# Nanobody changes against a DUF1667 protein

The target, a DUF1667 domain-containing protein from Adlercreutzia: MTADKTMRTVTCIQCPLGCMVSVGLADDGTVDSVEGAACARGRAFASEEAVRPVRVLTLTIPVQGSLVPLSVKTSKPVPKSCLQQVAGAVNELKVTLPIAAGDVLLANVCETGADIVATRSLG

The starting nanobody, numbered sequentially along its chain: QVQLVESGGGSVQPGESLRLSCQASGRLSDLRSVAWYRQAPGKQRELVARIISSGGELYGDSAWGRFTISRDNTRNTVYLQMTSLNVEDTAVYYCNGITPATASGGEYENYWGRGTQVTVSS

Predicted structure:
């Protein structure tokens, strides 16, 4: 029996209802279950969205007047196809101190829905 | 729910200055940060400046050296002082506010204003 199952929640955009769909993934990454979809289009959309490759991006940003760079990450996984664009946006930032861990530096970076957040305090 | 209201937009000639204002419906101290973004037609929305509750500031490359973000807790308002404006600064400018999510410290809630138009033309 499978006990290790990755569950992902996808909000369906196929109609105004905006169903919250729960997609279960098997260990090999294939779709194992779909629950909460109100229609066939929502079921299909959620299944495809759940398997799209994503990852959390972690970077450092140089800070004027500091020998220690500021470490940052995406607040949630972003599509792997967006990683270069996200890194570009982050590398263009000009930052002054102080910064606290958890501070949001960029909101909705590159329209991914993810934010860029500081992972350490500096200042 | 936080509401953000932008004002101060308008039409100016190159080289002139403008100050944009963003007023929050709640206390500014309840926001982790407030930012200005802009979007020109056909382009993605981009960060102009952000001021963080800790005091740090962030600027996009195009704003660095020309624009200054500041906050006035007494007036519950964040300002963007823009100087040396050029035609490339023409855009809708949006205020963004960030709060912690009530359920988790790892989630944030983003709030956006409706925007104010800045037009730079000769």
């Amino acid at each position: 029996m499978t006990a290790d199952k990755t569950m992902r929640t996808v909000t369906c955009i196929q109609c105004p209802l905006g169903c919250m769909v729960s997609v279960g993934l098997a260990d090999d990454g294939t779709v194992d279950s779909v629950e909460g979809a109100a229609c066939a289009r929502g079921r299909a959309f959620a299944s495809e969205e759940a398997v799209r490759p994503v990852r959390v991006l972690t970077l450092t940003i140089p800070v004027q007047g500091s020998l220690v760079p500021l470490s940052v990450k995406t607040s949630k996984p972003v599509p792997k196809s967006c990683l270069q664009q996200v890194a570009g946006a982050v590398n263009e930032l000009k930052v002054t101190l102080p910064i606290a861990a958890g501070d949001v530096l960029l909101a909705n970076v590159c329209e991914t829905g993810a934010d860029i957040v500081a992972t350490r305090s500096l200042g | 729910q936080v509401q953000l209201v932008e004002s101060g937009g308008g039409s100016v000639q190159p080289g002139e200055s403008l100050r944009l204002s963003c007023q929050a419906s709640g206390r500014l101290s309840d926001l982790r940060s407030v930012a200005w973004y802009r979007q020109a037609p056909g382009k993605q929305r981009e960060l102009v400046a952000r001021i963080i509750s800790s005091g740090g500031e962030l600027y996009g490359d195009s704003a660095w050296g020309r624009f200054t973000i500041s906050r006035d807790n007494t007036r519950n308002t964040v300002y963007l002082q823009m100087t040396s404006l050029n035609v490339e600064d023409t855009a809708v400018y949006y205020c963004n506010g960030i709060t912690p999510a009530t359920a988790s410290g790892g989630e944030y809630e983003n709030y956006w204003g409706r925007g104010t138009q800045v037009t730079v033309s000769s």

All structures and effects on binding here are computed predictions rather than measurements.

## Ile52Ala and Leu58Trp

What happens when one side chain in the binder's CDR2 loop shrinks and another grows? The variant is inferior by the score and has no reliable pose. Ile52 rests against target Asp103, and Leu58 against target Leu93, Val95 and Leu105. Alanine may leave a gap, or tryptophan may crowd that hydrophobic patch.

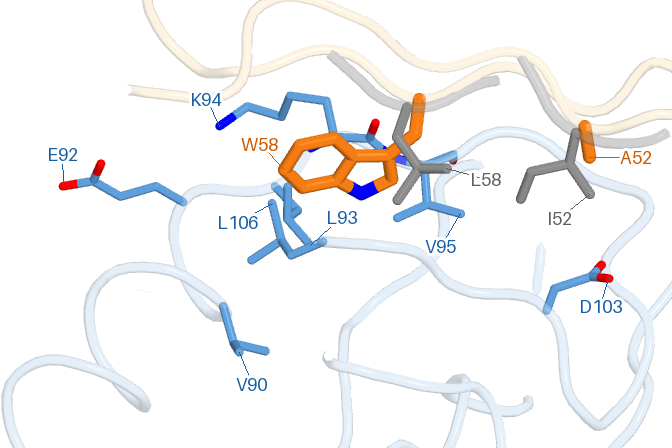
Ile52Ala and Leu58Trp overlaid on the parent pose near target Leu93, Val95 and Asp103, with old side chains gray, new ones orange and target residues blue. These views use one predicted model apiece and draw its polar contacts as dashes; the description keeps to bonds found in a majority of the models.

## Glu57Ser and Tyr108Arg

How does this pair, spanning CDR2 and CDR3, fare? By the score it is inferior, with uncertain placement. Glu57 hydrogen-bonds to target Thr96 through its backbone, which serine could also do. Tyr108 lies against target Val104 and Val117, a nonpolar surface that may suit arginine less, though neither change is isolated.

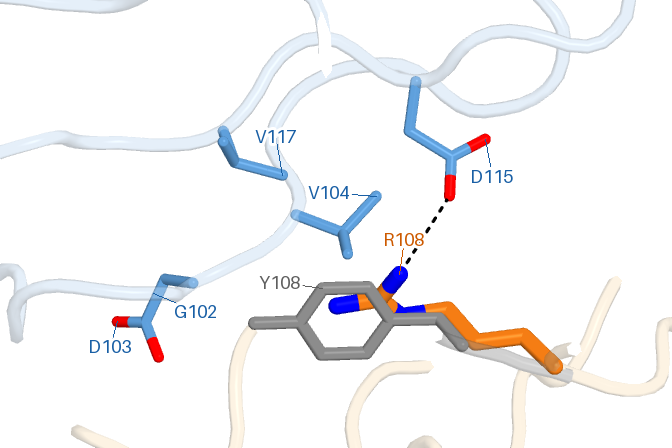
Tyr108Arg near target Val104, Asp115 and Val117.

## Gly56Asp

What does an acidic side chain do here in CDR2? It makes the design inferior by the score, and no pose is dependable. Gly56 shares a backbone hydrogen bond with target Pro98, a close approach that may leave little room for a side chain.

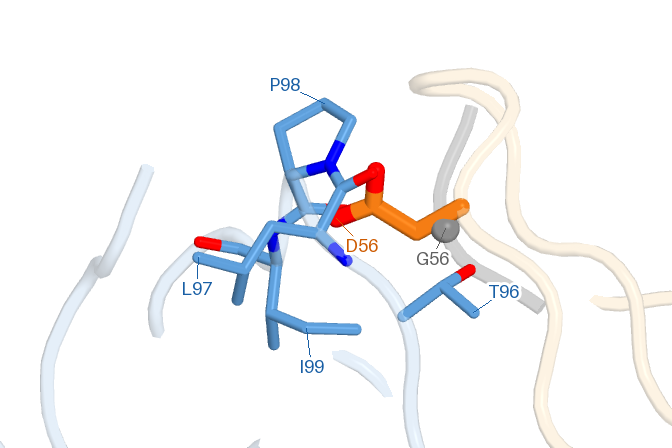
Gly56Asp overlaid on the parent pose near target Thr96 and Pro98.

## Gly56Trp

And a large aromatic ring? The result is far inferior by the score, again without a trustworthy pose. Tryptophan's bulk plausibly obstructs the backbone's approach to target Pro98.

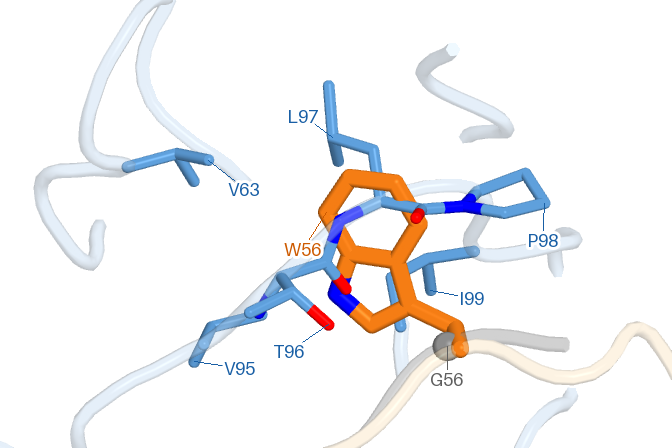
Gly56Trp overlaid on the parent pose near target Val95 and Pro98.

## Gly56Arg

How does a positive charge compare? Arginine is inferior to glycine by the score, and its complex is uncertain. Since both charges lose ground beside target Pro98, space or backbone shape is the likelier constraint.

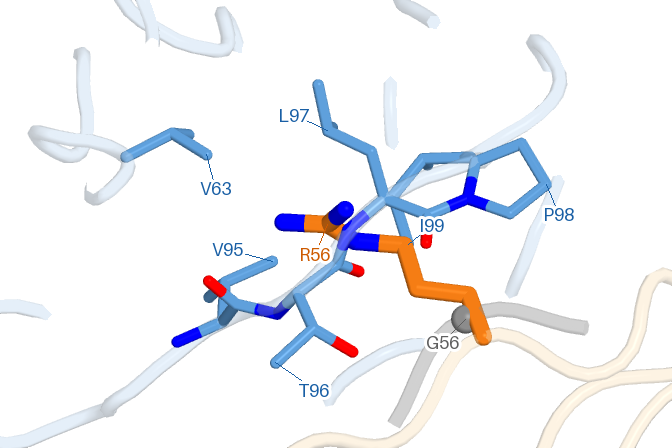
Gly56Arg overlaid on the parent pose near target Leu97 and Pro98.

## Gly55Val

What about valine at the neighboring glycine? This variant is inferior by the score and cannot be placed confidently. Gly55 only grazes target Pro98, so lost contact explains little. Branched valine may restrict a bend that glycine permits.

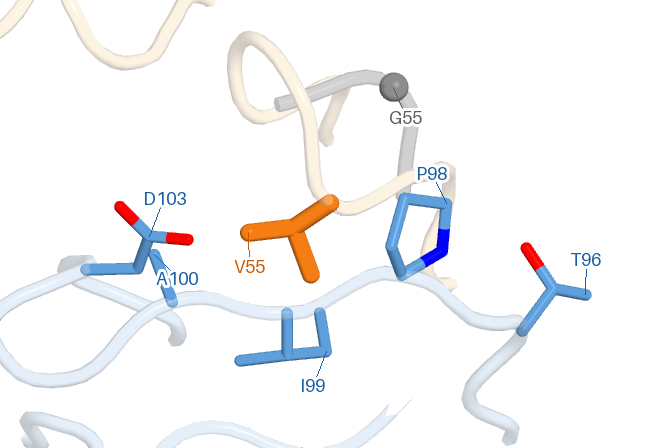
Gly55Val overlaid on the parent pose near target Pro98 and Ala100.

## Ile98Trp and Tyr108Ile

What follows from moving aromatic bulk within CDR3? The score marks the pair as inferior, and no firm pose emerges. Binder Ile98 and Tyr108 both lean on target Val104. The replacements are hydrophobic too, which suggests that shape matters here.

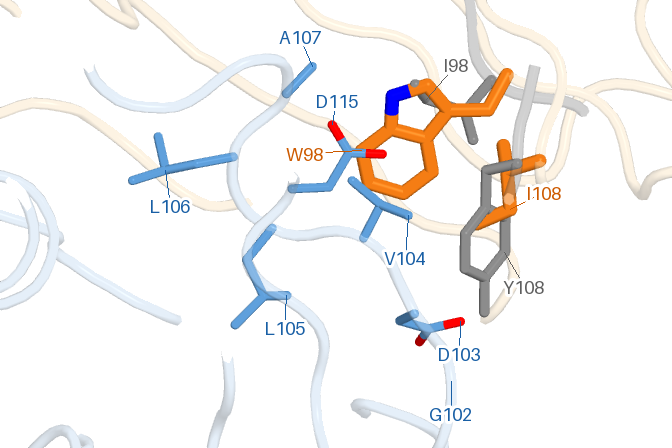
Ile98Trp and Tyr108Ile overlaid on the parent pose near target Val104 and Leu105.

## Ser54Leu and Tyr108Gln

How do leucine in CDR2 and glutamine in CDR3 perform together? They are far inferior by the score, leaving the pose unresolved. Ser54 hydrogen-bonds to target Asp103 and the backbone of target Pro98. Leucine lacks its hydroxyl, while glutamine gives up the ring against target Val104 and Val117. Either could be responsible.

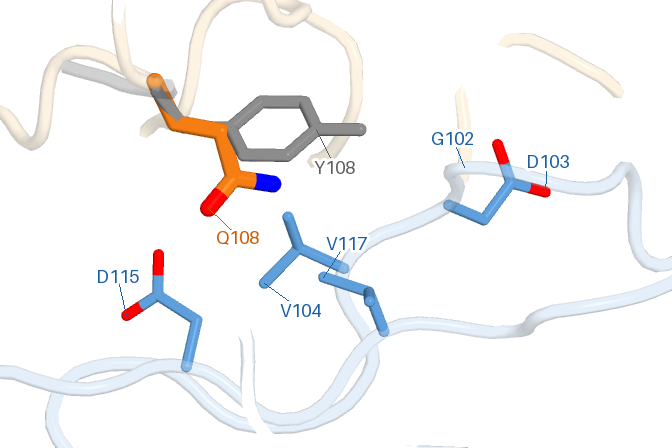
Tyr108Gln overlaid on the parent pose near target Val104 and Val117.

## Leu58Ile and Tyr108Gln

What if that glutamine accompanies isoleucine at 58? This pair is far superior by the score and becomes the parent sequence. Ile58 retains leucine's contacts with target Leu93, Val95 and Leu105, while Gln108 merely brushes target Val104. Target Asp103 trades its hydrogen bond with binder Ser54 for a salt bridge with Arg32 in CDR1.

Isoleucine branches close to the backbone, which may favor an extended shape beside the target's strand, but the two changes share the credit. The result also casts suspicion on Ser54Leu in the previous round.

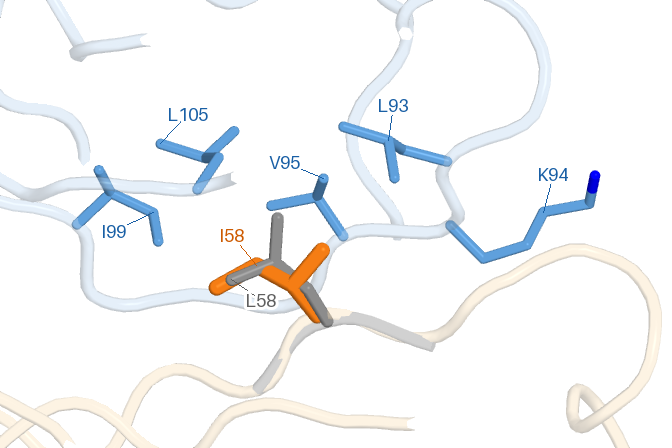
Leu58Ile beside target Leu93, Val95 and Leu105.

## Gly56Arg with Ile58 and Gln108 in place

How does arginine fare in the new parent sequence? It is far inferior by the score, with no credible pose. The backbone bond to target Pro98 again gives way to an uncertain complex, consistent with a cramped position.

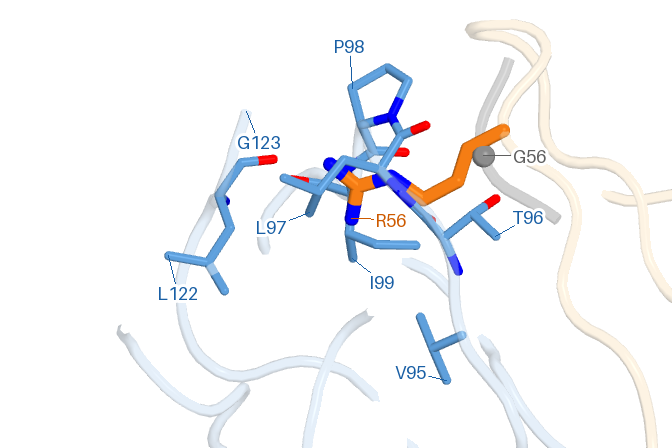
Gly56Arg overlaid on the parent pose near target Thr96 and Pro98.

## Ile58Thr and Gln108Arg

What do threonine and arginine bring? The design is far inferior by the score and docks differently. Thr58 has no stable target contact, and Arg108 lies against target Leu105 instead of brushing target Val104. Threonine is branched like isoleucine but smaller and polar, probably a poor match for the hydrophobic patch, although arginine may contribute.

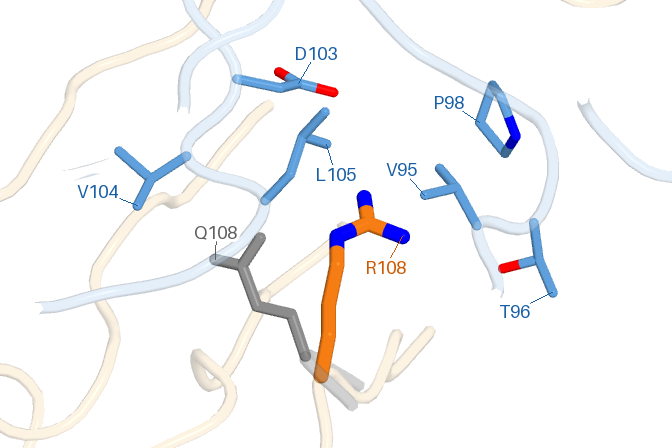
Gln108Arg near target Val104 and Leu105, with the old binder laid onto the new pose.

## Gly56Pro

What is the effect of a rigid ring at 56? By the score, proline is far inferior, and the pose is doubtful. It constrains the backbone and removes its amide hydrogen, either of which could disturb the loop beside target Pro98.

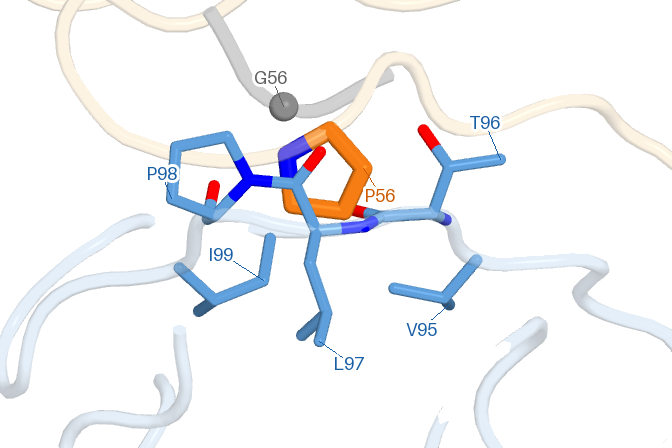
Gly56Pro overlaid on the parent pose near target Leu97 and Pro98.

## Gln108Pro

And proline in CDR3? The variant is inferior by the score. Glutamine's light touch on target Val104 disappears, while framework Tyr37 gains packing against target Ala107. These small shifts hardly explain the decline; proline may reshape the loop.

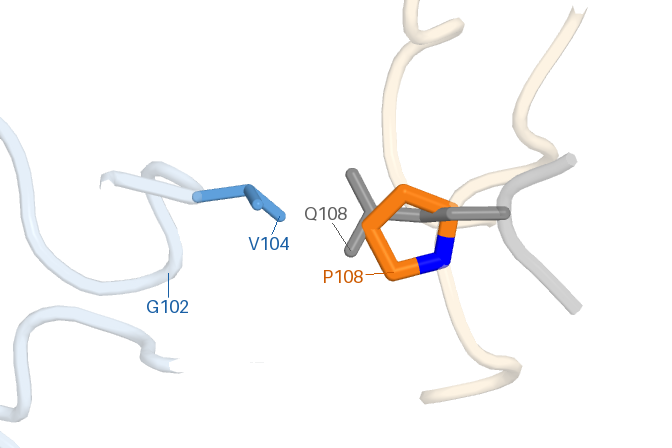
Gln108Pro near target Gly102 and Val104.

## Glu57Thr and Ile58Leu

What comes of threonine at 57 with leucine restored at 58? The combination is far inferior by the score. Thr57 keeps the backbone bonds to target Thr96 and adds another hydrogen bond to it. Leu58 touches the same three residues as isoleucine, while binder Arg50 stops packing against target Val104. The contacts do not account for so large a drop, though it fits a preference for isoleucine.

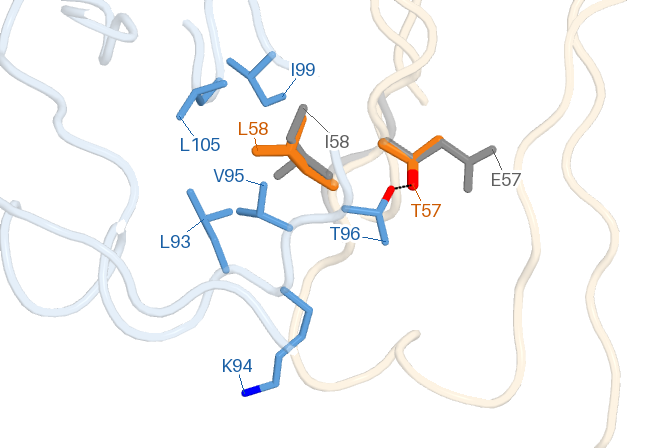
Glu57Thr and Ile58Leu near target Leu93, Val95, Thr96 and Leu105.

## Tyr59His

How does a smaller, polar ring perform here in CDR2? Histidine proves far inferior by the score. Like tyrosine, it makes a backbone hydrogen bond with target Lys94, so the contacts leave the loss unexplained.

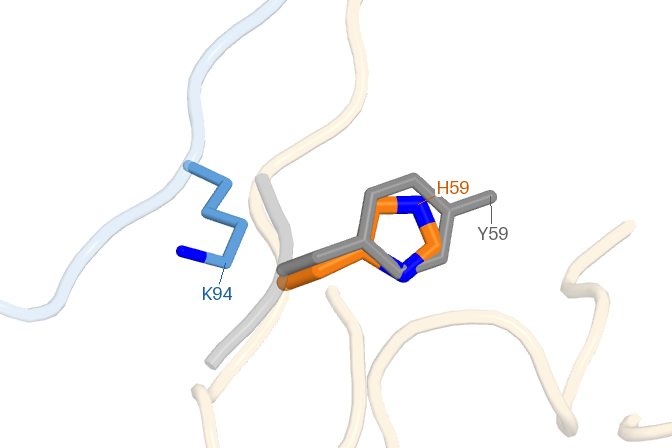
Tyr59His beside target Lys94.

## Ile58Trp

What does tryptophan at 58 do alone? The outcome is far inferior by the score, with no settled pose. Isoleucine nestles against target Leu93, Val95 and Leu105, where a double ring is probably too large. Such crowding could also have affected the first round.

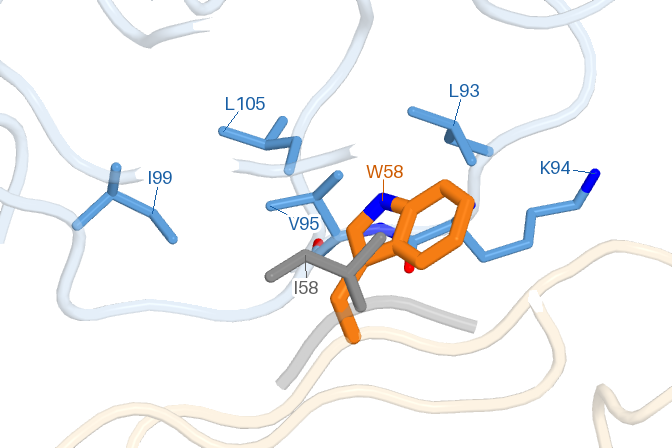
Ile58Trp overlaid on the parent pose near target Leu93, Val95 and Leu105.

## Tyr59Val

How does a branched side chain serve at 59? Valine is superior by the score and joins the parent sequence. The backbone bond to target Lys94 persists, and binder Gln108 gains a hydrogen bond to the backbone of target Gly102. Binder Glu57 loses one bond to target Thr96, and Ile58 loses contact with target Val95.

Valine, tyrosine and histidine all make the same backbone bond, so the difference may lie in strand propensity, which is high for valine and tyrosine and lower for histidine.

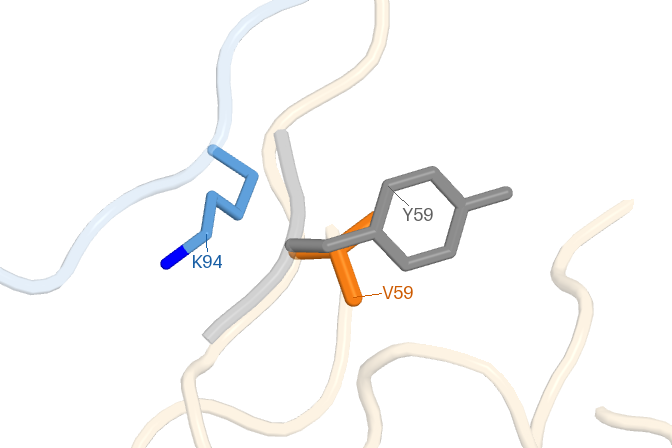
Tyr59Val beside target Lys94.

## Ile52Tyr

What does an aromatic residue do at 52? Tyrosine is superior by the score and is carried forward. It keeps isoleucine's contact with target Asp103, reaches target Ile99 and hydrogen-bonds to the backbone of target Val104. A ring tipped with a hydroxyl seems to suit this partly nonpolar, partly polar loop.

Elsewhere, binder Ile58 regains target Val95, and framework Gln44 and Asp61 pack against target Cys110 and Glu92, respectively. Binder Arg50 loses its packing on target Val104, and Ser54 and Gly56 lose their bonds to target Pro98, so those bonds appear dispensable in this setting.

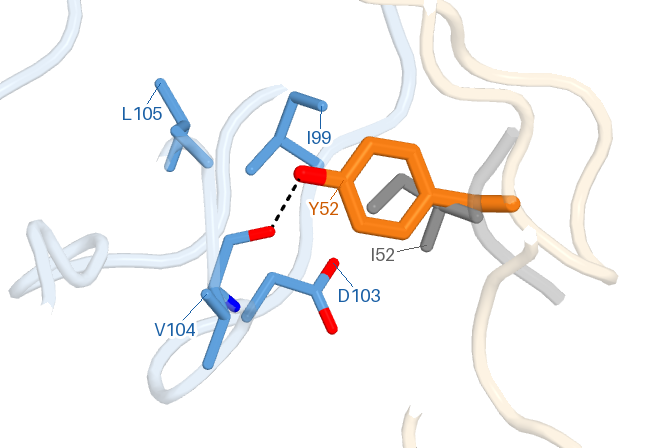
Ile52Tyr beside target Ile99, Asp103 and Val104.

## What the predictions favor

The best design carries Ile52Tyr, Leu58Ile, Tyr59Val and Tyr108Gln. It is far superior to the start by the score and has a confidently predicted interface.

Its sequence: QVQLVESGGGSVQPGESLRLSCQASGRLSDLRSVAWYRQAPGKQRELVARIYSSGGEIVGDSAWGRFTISRDNTRNTVYLQMTSLNVEDTAVYYCNGITPATASGGEQENYWGRGTQVTVSS

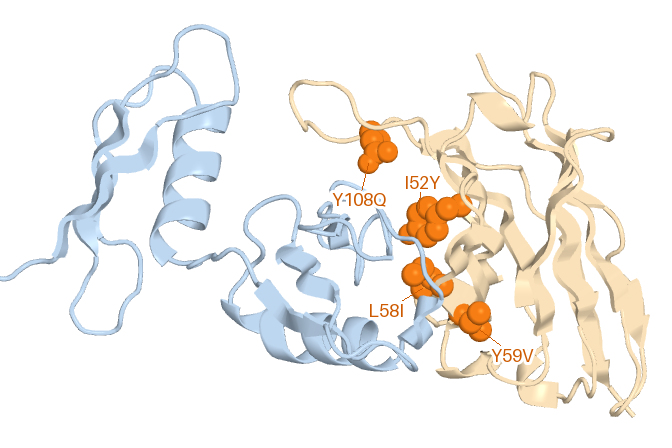
The final complex, with the target pale blue, the binder pale orange and side chains that differ from the start as orange spheres.

The predictions favor a CDR2 that runs along the target's strand, with binder Glu57, Val59 and the nearby framework Asp61 bonding backbone to backbone with target Thr96, Lys94 and Glu92. Position 58 suits a medium-sized hydrophobic side chain, isoleucine in the best design, against target Leu93, Val95 and Leu105. Valine is preferred at 59, and tyrosine at 52 supplies both packing and a hydrogen bond.

Along the target's loop, binder Arg32 pairs with Asp103, binder Arg50 and Tyr37 bond to the backbone, and binder Ile98 and Leu47 cover Val104 and Leu106. These partners are modelled contacts, never varied singly. Binder position 108 accommodates glutamine and does not appear to need a ring.

The predictions argue for keeping the binder's glycines at 55 and especially 56, and for avoiding tryptophan at 58, histidine at 59 and proline at 108. Threonine at 58 and leucine at 54 are also suspect, though each appears only alongside another change.